The target is a yeast protein that contains a cytochrome b5 heme-binding domain. The site is a patch of helices and loops where aromatic and leucine side chains lie among polar and positively charged ones.

Target sequence: MSESQEQQPAQEPELNEFQKYNASVDRTKLPLFTRAQLQQYNGVDKPELYVAIRGMIYDVTHNSKSYGPGKAYNRLVGRDASRQLGTNKLQLGPNEQLEDEPDNTWYTGDLTEKQNGVVDKWGEFFRKRYKIIGMVVDQERSRK

Starting design, a 64-residue minibinder: MLTKFEKEKEKFRKEVKKDYEKLKDKDLDDIREEFLKMAKESGLKEMYNYLKKNPLAIPNFLDQ

Predicted complex (target, then binder):
């Protein structure tokens, strides 16, 4: 790898293997999942554990201690959890879901800038630890 | 005027900064356990209870 010859300061930490992998991902070539397909990757219906954030699907299978059945973060699994993460709620109540989208764990268009910042921080956290393996395709909604 | 919780939160953020290099690459369950340990050992009772009840708060404290 050829590094810039005049690079002197060590201000940027070296990217880890996950960050390098995720930075190289060609989004146009990622497998596409419906929400119904994604839901199966919950460690029970299928052995893998997948979590999506802002439509990007991450493979969290190697961290079953956090995400496995019965574990603290299992309620994020099998779905795009962006809304749960932005609102700081593992389980959304009935009054917190969009009326015409009762399984909405993902829509963030009505969240504040601070809440969306939280979602983005989770995205950064995930990209350091888990590989992007797909995208969710059926989550479009215009908020009224 | 800061509440007791807000004072404890400031103290906790300082403790995390001291250990940031140790924590920054750990996985979620390990960071959560370390945060709970740090709050308990620092006598930050309200912060400990908050972290225990709010597992999704972890990345909010992992700045720098």
């Amino acid at each position: 790898m050829s590094e810039s010859q005049e690079q002197q300061p060590a201000q940027e930490p070296e990217l880890n293997e996950f960050q390098k992998y995720n930075a190289s991902v060609d989004r146009t070539k990622l497998p596409l999942f419906t929400r119904a397909q994604l839901q199966q990757y919950n460690g029970v219906d299928k052995p893998e554990l997948y979590v999506a954030i802002r439509g990007m699907i991450y493979d969290v299978t190697h961290n079953s201690k956090s995400y496995g059945p019965g574990k603290a973060y299992n309620r994020l699994v099998g779905r795009d959890a962006s809304r749960q993460l932005g609102t700081n709620k593992l389980q959304l109540g009935p009054n917190e879901q969009l009326e015409d989208e009762p399984d909405n764990t993902w829509y963030t268009g009505d969240l504040t800038e601070k809440q969306n910042g939280v979602v983005d921080k989770w995205g950064e956290f995930f990209r350091k630890r888990y590989k992007i393996i797909g995208m969710v395709v059926d989550q479009e909604r215009s908020r009224k | 005027m800061l509440t007791k919780f807000e004072k404890e939160k400031e103290k906790f953020r300082k403790e995390v900064k001291k250990d940031y290099e140790k924590l920054k690459d750990k996985d979620l369950d390990d960071i959560r356990e370390e945060f709970l340990k740090m709050a308990k050992e620092s006598g930050l009772k309200e912060m400990y209870n908050y972290l225990k009840k709010n597992p999704l708060a972890i990345p909010n404290f992992l700045d720098q």

All structures and binding effects described here come from computation, not measurement. Each round mutates the parent sequence, meaning the best design so far. Residues belong to the binder unless marked as the target's.

Round 1. What happens with tyrosine in place of Lys24 and tryptophan in place of Leu28?

Result: The variant falls far behind in the prediction. In the parent, Lys24 in helix 1 makes a backbone hydrogen bond to target Arg129, and Leu28 in helix 2 nestles against target Tyr67, Tyr73, Trp122 and Phe125. Tryptophan may be too bulky there, but the variant cannot be placed reliably.

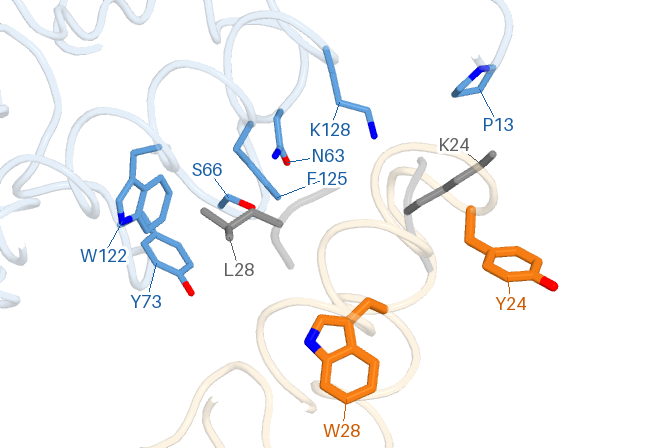
Tyr24 and Trp28 overlaid on the parent's pose near target Tyr73, Trp122 and Phe125, with old side chains gray, new ones orange and target residues blue. Each close-up shows one of several predicted models, with close polar atoms joined by dashes; the text follows the consensus of the predictions, so the two can differ.

Round 2. How does the design fare with tyrosine in place of Asp29 and isoleucine in place of Leu56?

Result: It is predicted to bind more weakly. Tyr29 keeps the backbone hydrogen bond to target Ser66 and shifts its packing to target Lys65. Leu56 in helix 4 fills a pocket of target Tyr73, Leu85, Asn88, Lys89, Leu90 and Trp122. Isoleucine, branching nearer the backbone, loses that tyrosine, which may outweigh new contacts elsewhere.

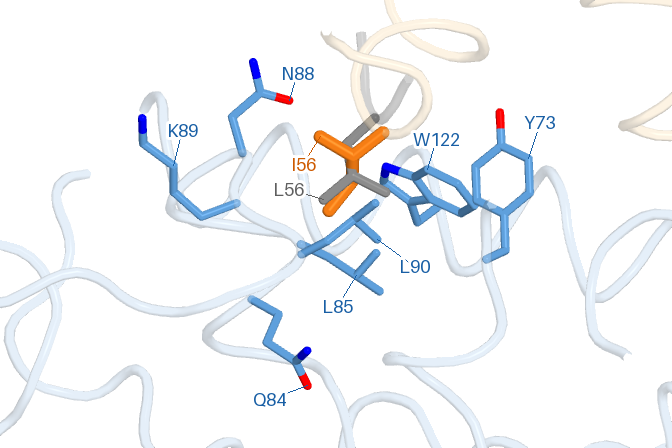
Isoleucine in place of Leu56, with target Tyr73, Leu85 and Trp122.

Round 3. What about glutamine in place of Leu28 and isoleucine in place of Ala57?

Result: This pair is computed to be highly unfavorable, and no dependable binding arrangement emerges. Ala57 only grazes target Asn88, so the likelier cause is a polar amide replacing leucine among aromatic rings.

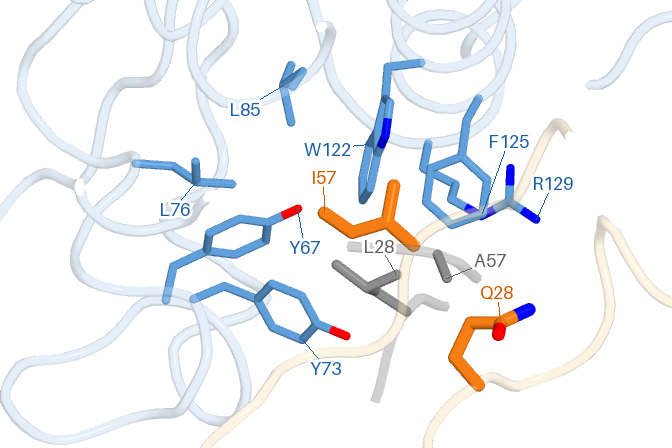
Gln28 and Ile57 overlaid on the parent's pose, with target Tyr67, Tyr73 and Trp122.

Round 4. What follows from lysine in place of Leu23 and serine in place of Asn60?

Result: The variant underperforms in silico. Leu23 brushes target Arg129 and Asn60 brushes target Val118, while neither replacement holds a contact. Such small losses do not clearly explain the decline.

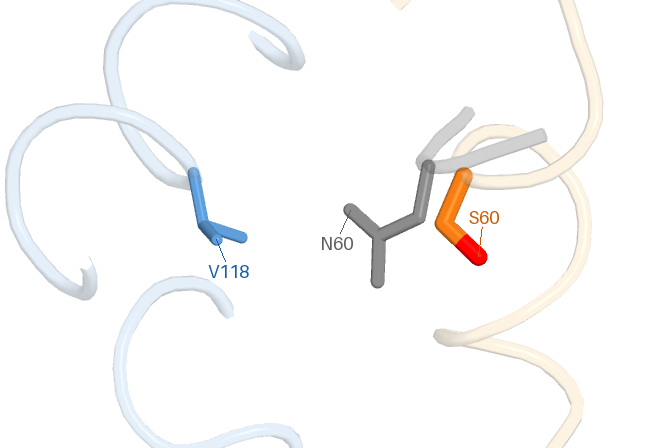
Serine in place of Asn60, with target Val118.

Round 5. What is the effect of isoleucine in place of Lys26 and phenylalanine in place of Ile31?

Result: A much weaker binder is expected, and its position on the target is uncertain. The parent's loop residue Lys26 makes a backbone hydrogen bond to target Arg129, and Ile31 leans on target Phe125. A larger side chain might crowd that packing.

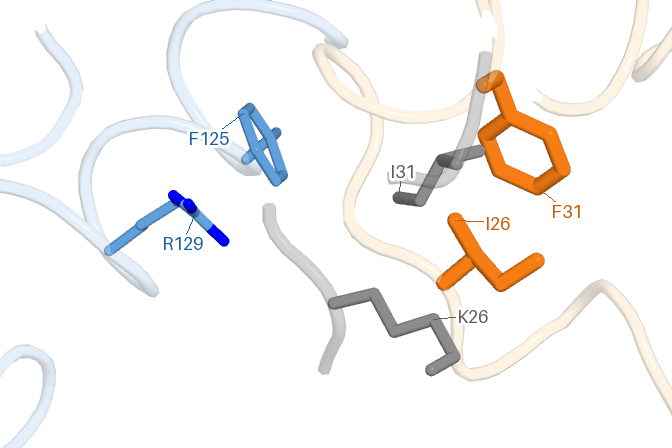
The Ile26 and Phe31 mutations, with target Phe125 and Arg129.

Round 6. How do isoleucine in place of Arg32 and asparagine in place of Leu56 perform?

Result: They underperform badly in silico, yielding no trustworthy complex. Arg32 lies against target Tyr73 in the parent, and Leu56 occupies the largely nonpolar pocket. Burying asparagine's amide there is probably costly.

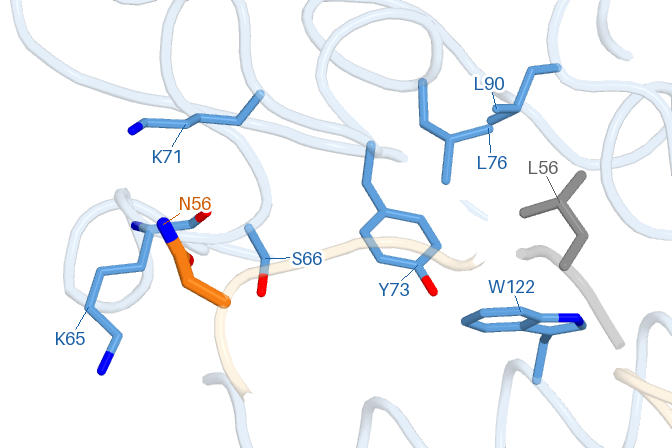
Asn56 overlaid on the parent's pose, with target Tyr73, Leu90 and Trp122.

Round 7. What comes of threonine in place of Ile31 and methionine in place of Leu56?

Result: Predicted binding is far weaker, with no reliable placement. Threonine offers target Phe125 less nonpolar surface, and flexible methionine may fit the pocket less snugly than leucine. Either could be responsible.

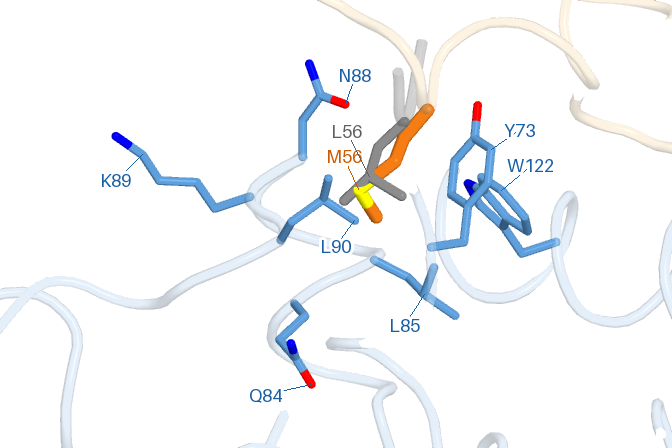
Methionine in place of Leu56, with target Leu85, Leu90 and Trp122.

Round 8. What happens with valine in place of Leu28 and serine in place of Ile58?

Result: The design comes out far behind in the prediction. Valine reaches the same four aromatic target residues as leucine, while serine gives up a light touch on target Tyr73. Asp29 also loses its backbone bond to target Ser66, and Pro55 its packing against target Tyr73, suggesting that the binder shifts.

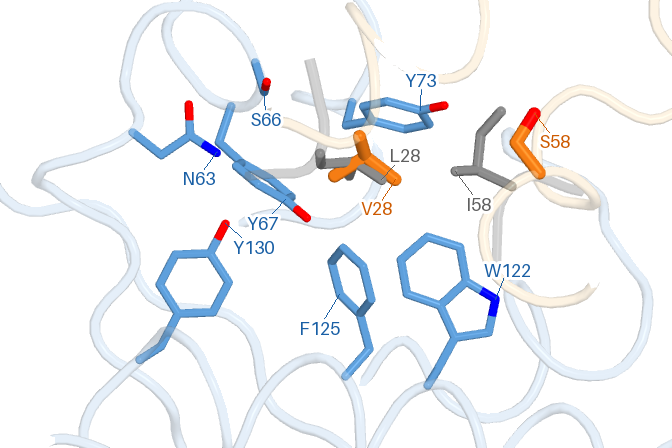
The Val28 and Ser58 mutations, with target Tyr67, Tyr73 and Phe125.

Round 9. What about proline in place of Leu28 and methionine in place of Pro59?

Result: This design is predicted to bind far more tightly and becomes the parent sequence. Pro28 keeps leucine's aromatic partners except target Trp122, and its rigid ring may suit the start of helix 2. Met59 retains target Trp122 and Phe125, and its longer chain also reaches target Lys121. Elsewhere, Pro55 gains contact with target Ala72, and Ile58 with target Trp122. Helix 4 seems better seated, though neither mutation can be credited alone.

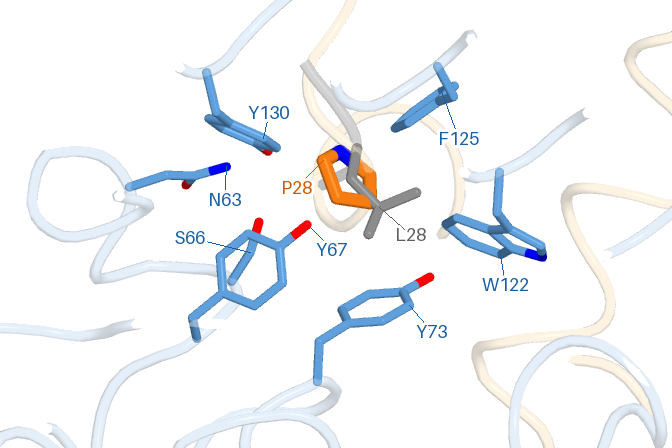
Proline in place of Leu28, with target Tyr67, Tyr73 and Phe125.

Round 10. What follows from glutamate in place of Asp30 and tyrosine in place of Asn60?

Result: The pair is computed to be favorable, and both mutations join the parent sequence. Glu30 gives up aspartate's salt bridge to target Lys65. Where Asn60 only skims target Asn88, the broad tyrosine ring rests against target Asn88 and Val118, a plausible source of the gain. Asp29 adds packing with target Lys65 and a hydrogen bond to target Ser66, and Ala57 adds a backbone bond to target Asn88.

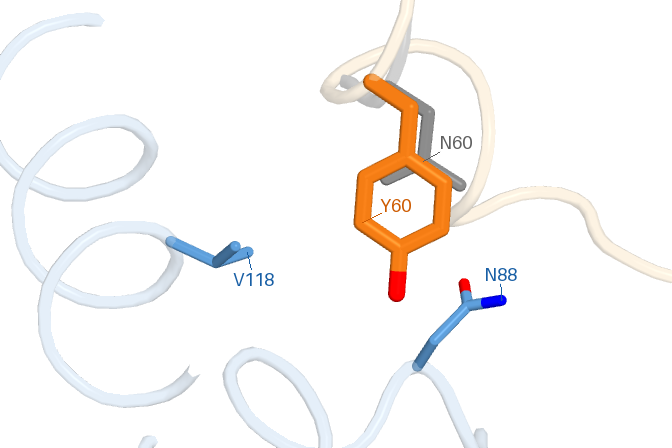
Tyrosine in place of Asn60, with target Asn88 and Val118.

Round 11. How do glutamate in place of Asp27 and aspartate in place of Glu30 perform?

Result: Predicted binding is about the same, so the parent stays. Glu27 keeps the hydrogen bond to target Asn63 and adds one to target Tyr130, while Asp30 restores the salt bridge. Asp29 loses its two new contacts, perhaps cancelling those gains.

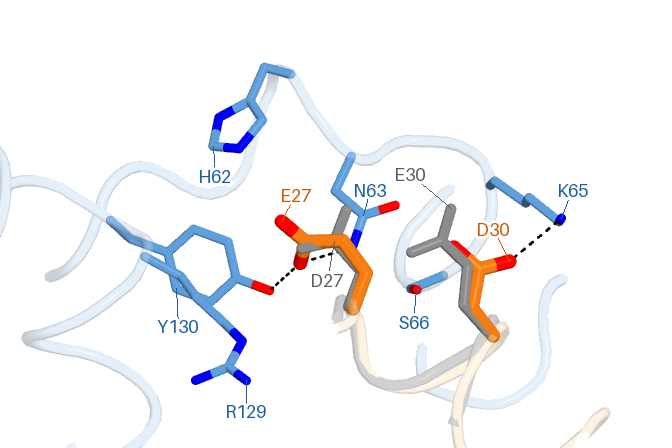
The Glu27 and Asp30 mutations, with target Asn63, Lys65 and Tyr130.

Round 12. What comes of phenylalanine in place of Leu56 and glutamine in place of Asp63?

Result: The variant is expected to be a much weaker binder. Leu56 by now also reaches target Leu76. Phenylalanine keeps that contact but loses target Trp122 and picks up target Gln84, suggesting a poorer fit. Neutral Gln63 still touches target Lys121 but forfeits aspartate's salt bridge.

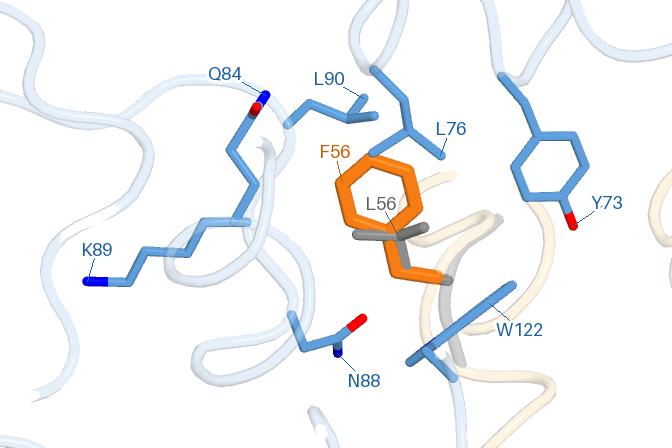
Phenylalanine in place of Leu56, with target Leu76, Gln84 and Trp122.

Round 13. What is the effect of alanine in place of Lys24 and glutamate in place of Asp25?

Result: The prediction is roughly level, and neither mutation is kept. Position 24 bonds to target Arg129 through its backbone, which alanine also supplies. Either acid at position 25 merely grazes that arginine.

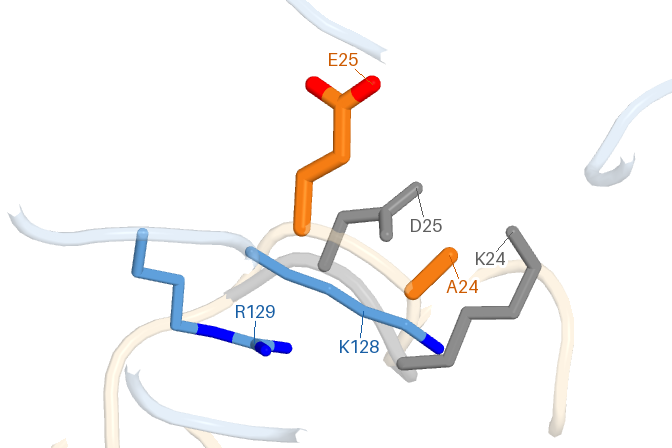
The Ala24 and Glu25 mutations, with target Lys128 and Arg129.

Round 14. How does the design fare with glutamate in place of Asp25 and serine in place of Arg32?

Result: It underperforms in silico. Glu25 adds a faint touch on target Asn16. Ser32 loses arginine's light contacts with target Ala72 and Tyr73, and Leu56 slips from target Leu76. Since Glu25 is tolerated in round 13, serine is the likelier cause, perhaps because it supports a helix less well.

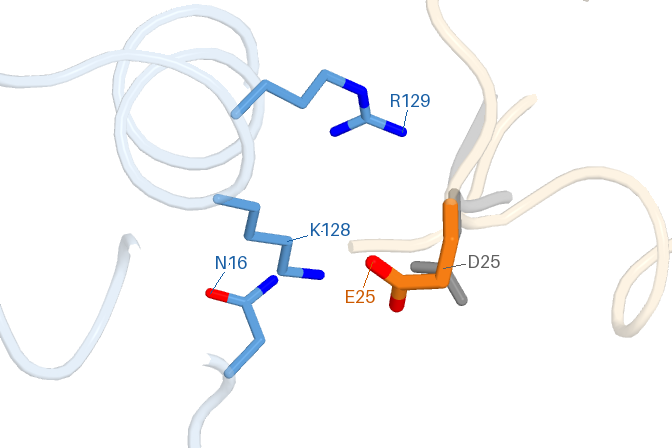
Glutamate in place of Asp25, with target Asn16 and Arg129.

Round 15. What happens with serine in place of Lys26 and glutamine in place of Leu56?

Result: The change is computed to be strongly unfavorable. Ser26 preserves the backbone bond to target Arg129. Gln56 hydrogen-bonds to target Asn88, but its packing shrinks to that residue and target Leu90, and Ala57 loses its backbone bond. New polar bonds apparently cannot replace a well-filled pocket.

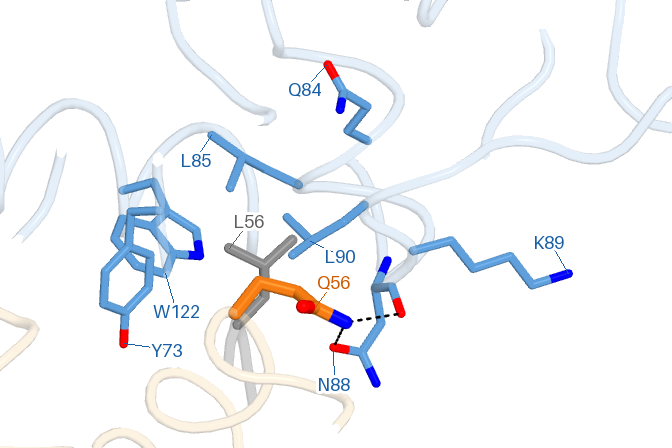
Glutamine in place of Leu56, with target Asn88, Leu90 and Trp122.

Round 16. What about arginine in place of Lys26 and phenylalanine in place of Leu56?

Result: The variant is predicted to bind far more weakly, and its contacts cannot be read reliably. Arginine keeps lysine's charge and could supply the same backbone bond to target Arg129, so suspicion again falls on phenylalanine in leucine's pocket.

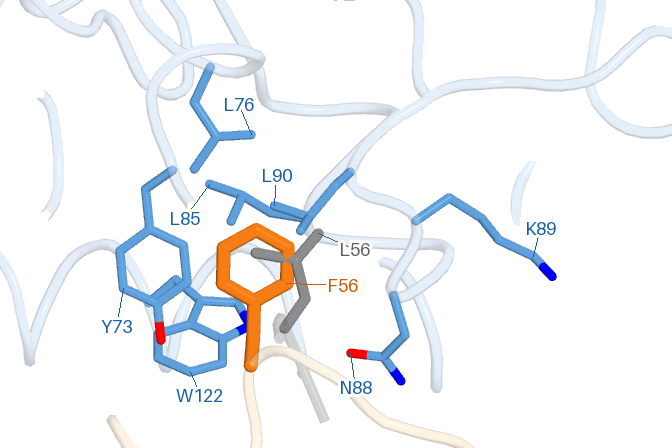
Phenylalanine in place of Leu56, with target Tyr73, Leu85 and Trp122.

The best design is that of round 10, which carries Pro28, Glu30, Met59 and Tyr60. It has a confidently modelled interface and is predicted to bind far more tightly than the start.

Final sequence: MLTKFEKEKEKFRKEVKKDYEKLKDKDPDEIREEFLKMAKESGLKEMYNYLKKNPLAIMYFLDQ

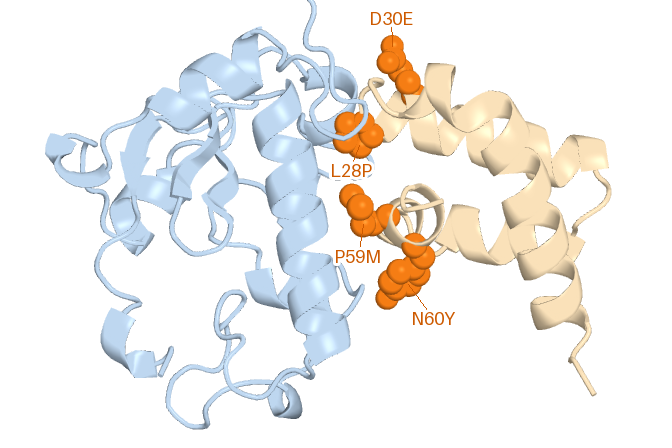
The final complex, with the target pale blue, the binder pale orange and side chains that differ from the start as orange spheres.

Against this target, the predictions favor nonpolar side chains fitted around its Tyr73, Trp122 and Phe125. Helix 4 of the binder carries much of the interface, with leucine in the pocket at 56, a long nonpolar chain at 59 and an aromatic ring at 60, supported by Pro55, Ile58 and Leu62. Helix 2 contributes compact proline at 28 and isoleucine at 31. Around the rim, Asp27 and Asp29 supply hydrogen bonds and Asp63 pairs with target Lys121, while positions 24 and 26 hold target Arg129 through their backbones.

Because the mutations come in pairs, lessons about single positions remain inferences. The predictions argue against bulky or polar replacements at 28 and 31, against serine at 32, 58 or 60, and most consistently against replacing Leu56, even with another hydrophobic residue.